Q: What is the starting design, and how does it sit on its target?

A: It is a 79-residue minibinder against a spore coat U domain protein from Alkalilimnicola ehrlichii.

Target: MKFRLLLALAALYPASMTAVAQTDTATFDVTATVDPTCTVDADNLVFGTYDPFSDTPLDENSEIRVQCTSDTPYDIGLDDGDNTGAEGERRMALADESDFLEYDLYHDNHGGTSWGDIDSGAELTGLSGTGSEQSYVVYGRIFAEQSVAVGNYVDTIEVTVKW

Starting binder: NEEEKEEREKKYKKELRNAQRQYNRERKELKEQHREMMKRAKTPEEREKIYKKYRKKKEEAMEKFREKVLKLYLKYMLQ

Computed backbone of the complex, before any changes:
Amino acid sequence: MKFRLLLALAALYPASMTAVAQTDTATFDVTATVDPTCTVDADNLVFGTYDPFSDTPLDENSEIRVQCTSDTPYDIGLDDGDNTGAEGERRMALADESDFLEYDLYHDNHGGTSWGDIDSGAELTGLSGTGSEQSYVVYGRIFAEQSVAVGNYVDTIEVTVKW
Amino acid sequence: NEEEKEEREKKYKKELRNAQRQYNRERKELKEQHREMMKRAKTPEEREKIYKKYRKKKEEAMEKFREKVLKLYLKYMLQ
Repeated sequence: MKFRLLLALAALYPASMTAVAQTDTATFDVTATVDPTCTVDADNLVFGTYDPFSDTPLDENSEIRVQCTSDTPYDIGLDDGDNTGAEGERRMALADESDFLEYDLYHDNHGGTSWGDIDSGAELTGLSGTGSEQSYVVYGRIFAEQSVAVGNYVDTIEVTVKW
Repeated sequence: NEEEKEEREKKYKKELRNAQRQYNRERKELKEQHREMMKRAKTPEEREKIYKKYRKKKEEAMEKFREKVLKLYLKYMLQ
């Protein structure tokens, strides 16, 4: 009687050791947000030497590079610079501002559509980001036959990307 | 007379350069103020408001400059 009871308890112990494992689960959300964003970079436009006696304009190019998140609509504006004339024309200036050299910037071709600022109605519109860098040619023109003083002429243009 | 005409043209050019320098200074101050305001903007709505204000101030400065240039031309070149 006393030894038979101990054997019954030993048999119960091995059956408990083979029980199927129990699991319980829960979930938690992991979230993030990616907002639309753009960056812009621009090269200097260097015309070189201007011949005031030439009957043809001096044309040169530079580049603007924009990177916007995919499918982000954006516009690109160029301001009028620091030396605009009374009619709103772009001009480069001598360091002492004693003389000015009139020029313009275009987004399609030299002498084409003037590239204006954001909200001017002359900005470059209808663009969409790809997630990668997109390049745009800046077409620059110094108009022919300007009788101006000798020296180095400079202006500064602010590029604005609006998204 | 030719000497009187040359003297009026000289005065006109001097006054025009002075007006241009004043306009250039005003534009540079507006640009710097705009950059400082943009640094403090926290929302797209604030940025849009700041751009609109800047554009309006630029237009006002240009119109004031155009009026000055016209007045100088009338004063010295049309008698």

All structures and effects on binding here come from prediction, not laboratory tests. Two binder helices lie across a loop-rich, acidic surface. Helix 1 follows the target's Asp79 to Thr84 and reaches Glu97 and Glu158. Helix 2 covers the target's Gly85 to Gly88, Asp117, Asp119 and Thr160.

Q: What happens with binder His34 to Arg and Arg66 to Lys?

A: The variant is predicted to bind better and becomes the incumbent. On helix 1, His34 has no steady contact, whereas Arg34 forms a salt bridge with the target's Glu158. On helix 2, Lys66 trades arginine's contacts with target Ala86 for a salt bridge to Glu87. Both new charge pairs suit an acidic surface, though their contributions cannot be separated.

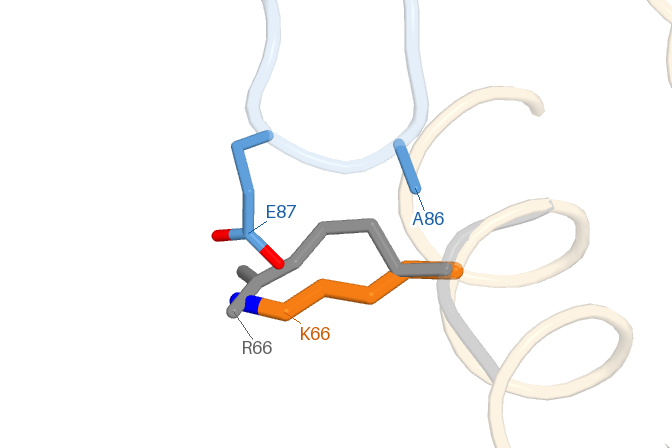
Arg66 to Lys beside target Ala86 and Glu87, with the old side chain gray, the new one orange and target residues blue. These views use one predicted model apiece and draw its polar contacts as dashes; some don't hold up in repeat predictions, and the text doesn't count them.

Q: And Tyr23 to Met, Lys31 to Arg and Phe65 to Glu?

A: These are computed to be strongly unfavorable, and the binder cannot be placed reliably. In the incumbent, Tyr23 hydrogen-bonds to target Thr84, Lys31 pairs with Asp79 and Asp82, and Phe65 rests against Gly85 and Ala86. Arginine keeps the charge, so losing the hydroxyl or replacing a nonpolar ring with an acid may matter more.

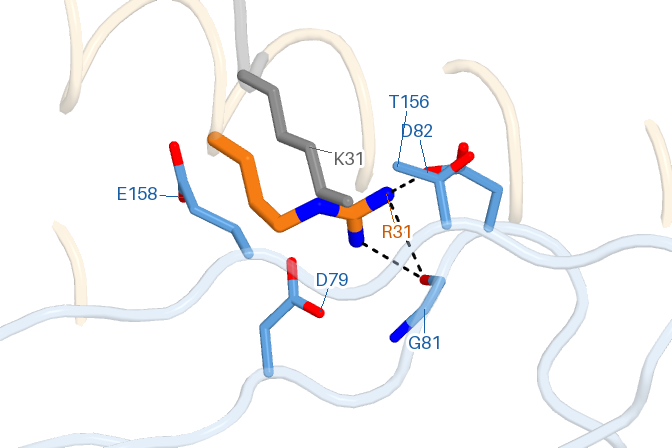
Lys31 to Arg near target Asp79, Gly81 and Asp82.

Q: What about Arg21 to Val, Arg34 to Lys and Tyr51 to His?

A: This variant is predicted to bind worse, with an uncertain pose. Valine cannot reproduce Arg21's bonds to target Glu97 and the Asp96 backbone. Lysine has less reach toward Glu158, and histidine is smaller than Tyr51, which meets target Asp117 and Ile118. Any of these could contribute.

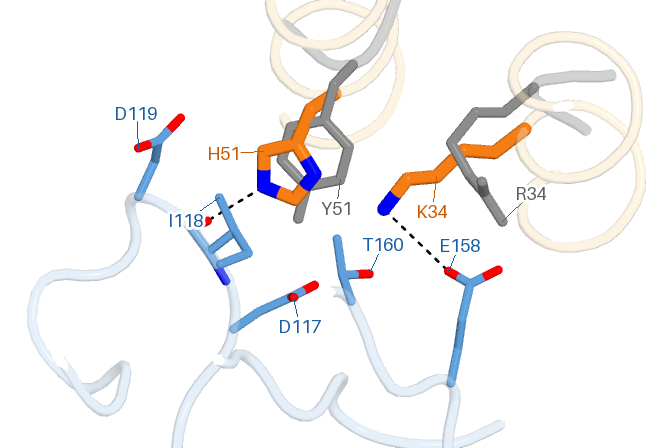
Tyr51 to His and Arg34 to Lys near target Asp117, Ile118 and Glu158.

Q: How do Glu48 to Asp, Arg55 to His and Lys56 to Glu fare?

A: Together these helix 2 edits are predicted to stabilize the complex greatly, and all are carried forward. Glu48 has no steady contact in the preceding incumbent, while Asp48 pairs with target Lys162, despite lying near the like-charged Asp119. Arg55 only leans on Asp119; His55 fits against both Asp117 and Asp119 and hydrogen-bonds to the Ile118 backbone. Position 56 has no lasting contact either way. A closer fit to this loop plausibly outweighs the lost positive charge.

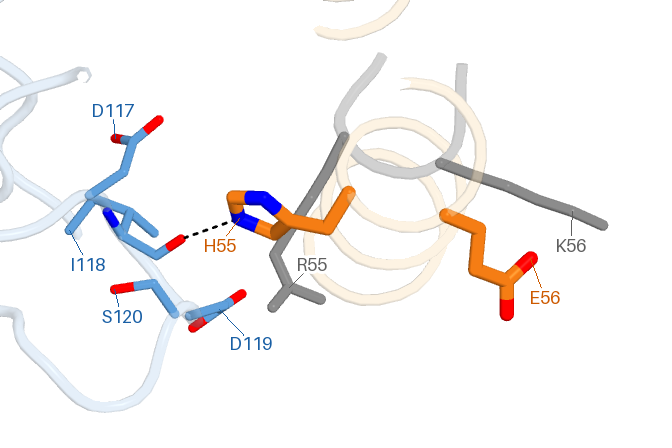
Arg55 to His and Lys56 to Glu, with target Asp117 to Ser120.

Q: What do Arg27 to Phe and Arg34 to Asn do?

A: They are predicted to be very harmful, leaving no dependable pose. Phenylalanine cannot donate Arg27's hydrogen bonds to target Thr84 and the Gly81 backbone, and neutral asparagine cannot form the salt bridge to Glu158.

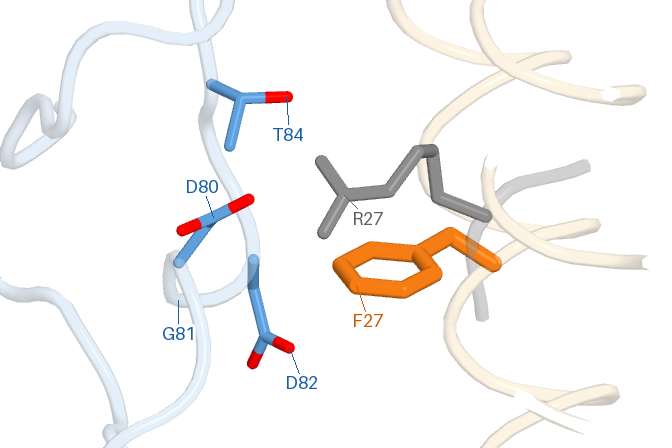
Arg27 to Phe among target Asp80, Gly81, Asp82 and Thr84.

Q: And His55 to Ser with Val69 to Ala?

A: Binding is predicted to be much worse. Ser55 only grazes target Ile118 and Asp119, losing histidine's snug fit and backbone bond. Ala69 gives up valine's faint touch on target Ala86. A few contacts appear elsewhere, but the missing ring at 55 seems the likeliest cost.

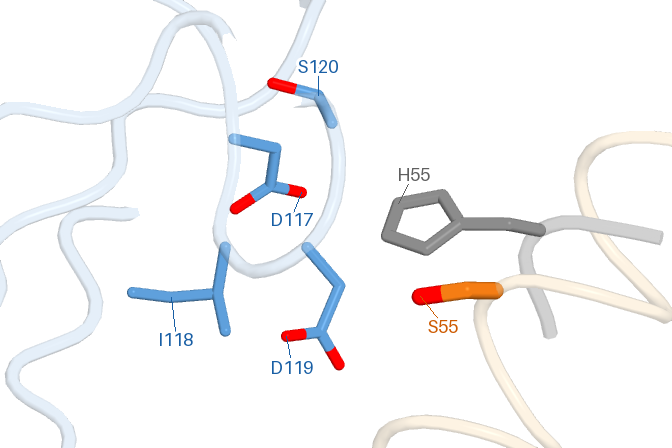
His55 to Ser beside target Asp117, Ile118 and Asp119.

Q: What comes of Lys31 to Asn and Tyr51 to Gln?

A: The pair is predicted to destabilize the complex severely, and its placement is unclear. In this incumbent, Lys31 engages target Asp79, Asp82 and the Gly81 backbone, while Tyr51 lies against Ile118 and hydrogen-bonds to Thr160. Losing both the charge and the ring probably weakens each helix's hold.

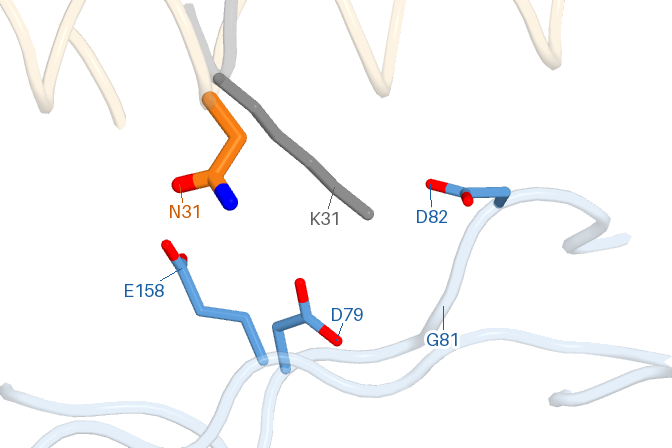
Lys31 to Asn, overlaid on the incumbent's pose near target Asp79, Gly81 and Asp82.

Q: How about Tyr23 to Arg, Arg34 to Tyr and Lys66 to Arg?

A: The result is computed to be highly unfavorable, with no trustworthy pose. Tyr23 now only brushes target Thr84 and Gly85, and arginine at 66 keeps the charge that pairs with Glu87. Tyrosine at 34 cannot make the Glu158 salt bridge, making it a plausible but unproven cause.

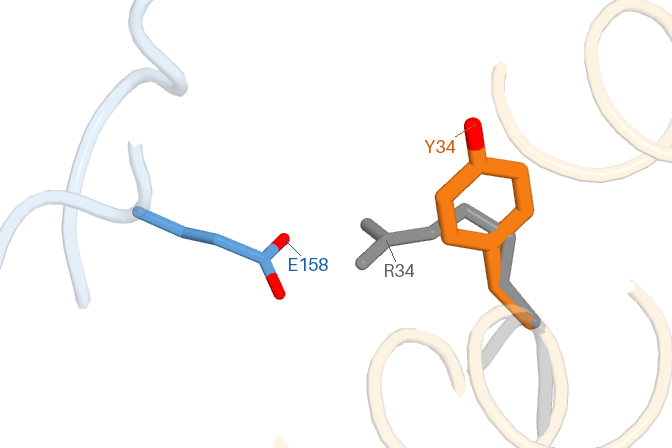
Arg34 to Tyr, overlaid on the incumbent's pose beside target Glu158.

Q: What follows from Asp48 to Glu, Tyr51 to Ala and Lys66 to Glu?

A: This variant is predicted to bind far worse and has no settled position. Glu48 lengthens the acid facing target Lys162, Ala51 removes the ring against Ile118, and Glu66 would repel its former partner, Glu87.

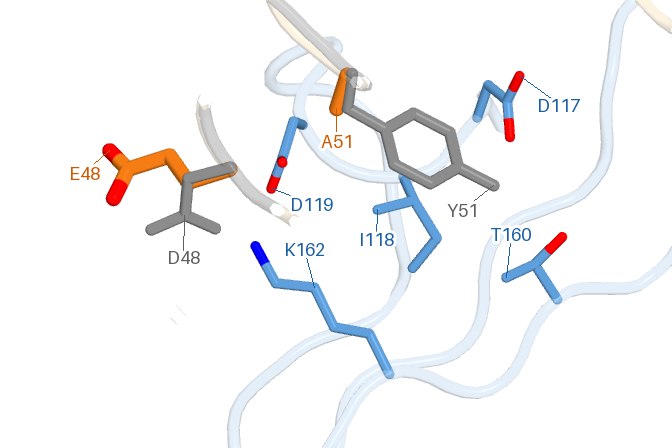
Tyr51 to Ala and Asp48 to Glu, overlaid on the incumbent's pose near target Ile118, Thr160 and Lys162.

Q: And Tyr54 to Lys with His55 to Ala?

A: They are predicted to be very harmful. Tyr54 only skims target Asp117, and neither replacement holds a steady contact. Other contacts shift: binder Arg34 gains Asp117, while Arg21 loses its Glu97 salt bridge. As with serine, a small residue at 55 seems unable to hold the target's loop.

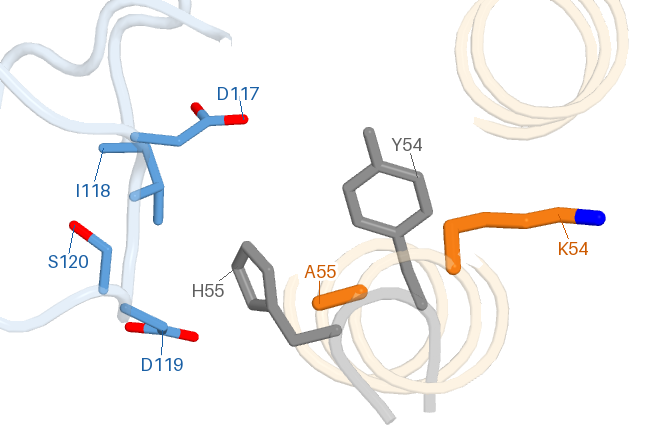
His55 to Ala and Tyr54 to Lys beside target Asp117 to Ser120.

Q: What about Tyr51 to Met and Val69 to Gly?

A: These are predicted to destabilize the complex greatly, leaving the pose in doubt. Flexible methionine lacks the flat face tyrosine offers target Ile118. Val69 hardly reaches target Ala86, but glycine may loosen helix 2.

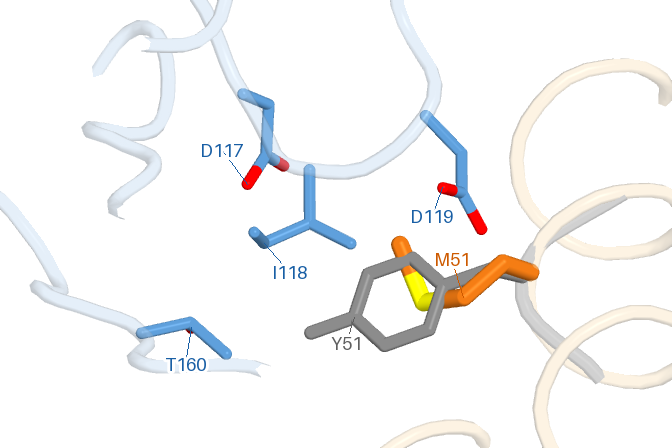
Tyr51 to Met, overlaid on the incumbent's pose near target Ile118 and Thr160.

Q: How do Arg35 to Ile, Asp48 to Met and Tyr54 to Pro fare?

A: Much worse binding is predicted, without a reliable placement. The first two edits remove the charges that pair with target Glu158 and Lys162, and proline probably disrupts helix 2.

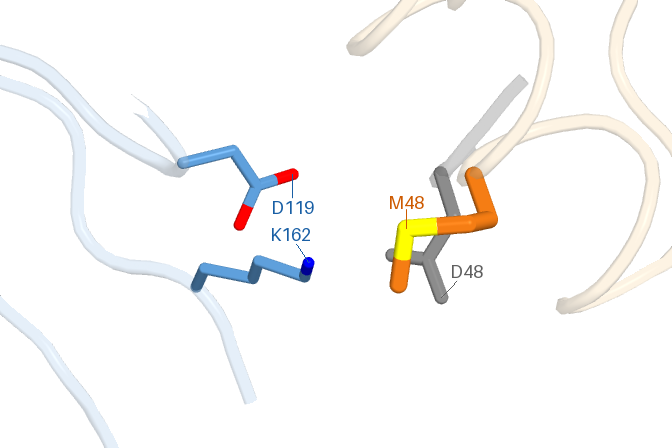
Asp48 to Met, overlaid on the incumbent's pose near target Asp119 and Lys162.

Q: And Tyr51 to Phe, Lys58 to Phe and Phe65 to Ile?

A: The set is computed to be strongly unfavorable, and the pose is unresolved. Phe51 keeps a ring but lacks the hydroxyl for target Thr160. Phe58 cannot replace lysine's salt bridge to Asp80, and branched Ile65 may cover Gly85 and Ala86 poorly. The loss cannot be pinned on position 51.

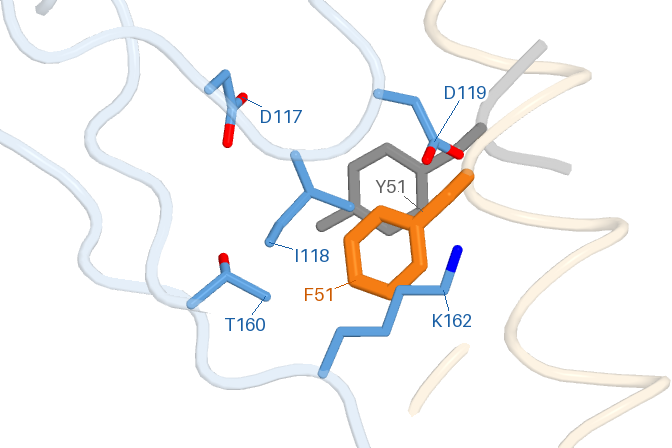
Tyr51 to Phe among target Asp117, Ile118, Asp119 and Thr160.

Q: What happens with Glu9 to Leu, Tyr51 to Trp and Lys53 to Asp?

A: The variant is predicted to bind better and takes over as incumbent. Trp51 gives up the hydrogen bond to target Thr160 but spreads across Asp117, Ile118, Asp119 and Thr160. Binder Asn24 also gains a bond to the Asp82 backbone. Positions 9 and 53 have no steady target contact before or after, so the broader ring is the likeliest explanation, though it is not tested alone.

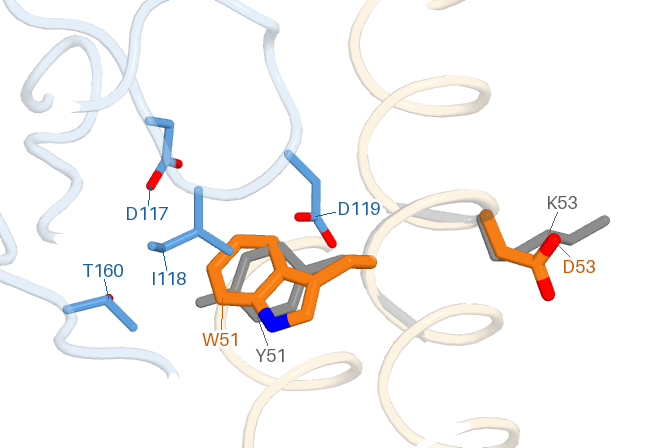
Tyr51 to Trp and Lys53 to Asp, with target Asp117, Ile118, Asp119 and Thr160.

Q: What do Arg35 to Lys, Arg40 to Lys and Met62 to Leu do?

A: They are predicted to be harmless, with binding about unchanged, so the incumbent stays. Lys35 keeps the salt bridge to target Glu158, and position 40 remains without a steady partner. Leu62 sits more firmly on target Ala86 and Gly88 than methionine does, for no net gain.

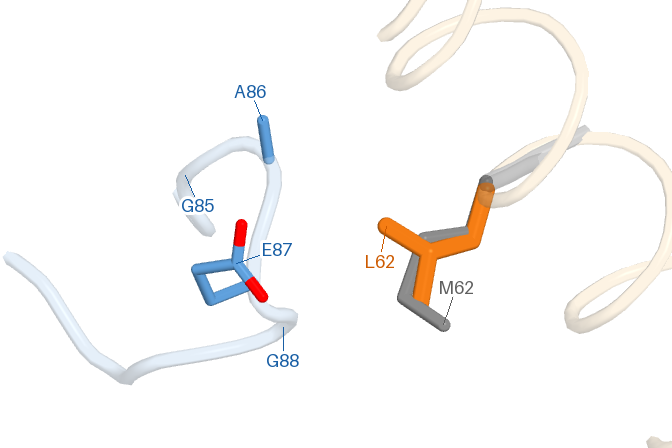
Met62 to Leu beside target Gly85 to Gly88.

Q: Which design is best overall?

A: The one carrying Leu9, Arg34, Asp48, Trp51, Asp53, His55, Glu56 and Lys66. It is predicted to bind far better than the start, with a confidently modelled interface.

Final binder: NEEEKEERLKKYKKELRNAQRQYNRERKELKEQRREMMKRAKTPEERDKIWKDYHEKKEEAMEKFKEKVLKLYLKYMLQ

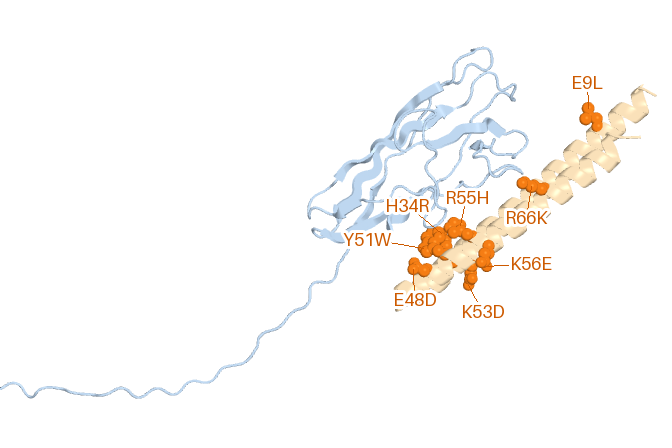
The final complex, with the target pale blue, the binder pale orange and side chains that differ from the start as orange spheres.

Q: What does this target want from a binder?

A: The predictions favor positive side chains facing its acids: binder Arg21 at Glu97, Lys31 at Asp79 and Asp82, Arg34 and either Arg or Lys35 at Glu158, Lys58 at Asp80, and Lys66 at Glu87. Binder Gln20, Asn24 and Arg27 supply hydrogen bonds along the target's Gly81 to Thr84. On helix 2, they favor a short acid at 48 for target Lys162, a broad aromatic at 51 and histidine at 55 against the Asp117 to Asp119 loop, and phenylalanine at 65 over Gly85 and Ala86. They disfavor shrinking 51 or 55, removing or reversing the paired charges, and putting proline or glycine in helix 2. Because edits come in groups, each single-position preference remains an inference.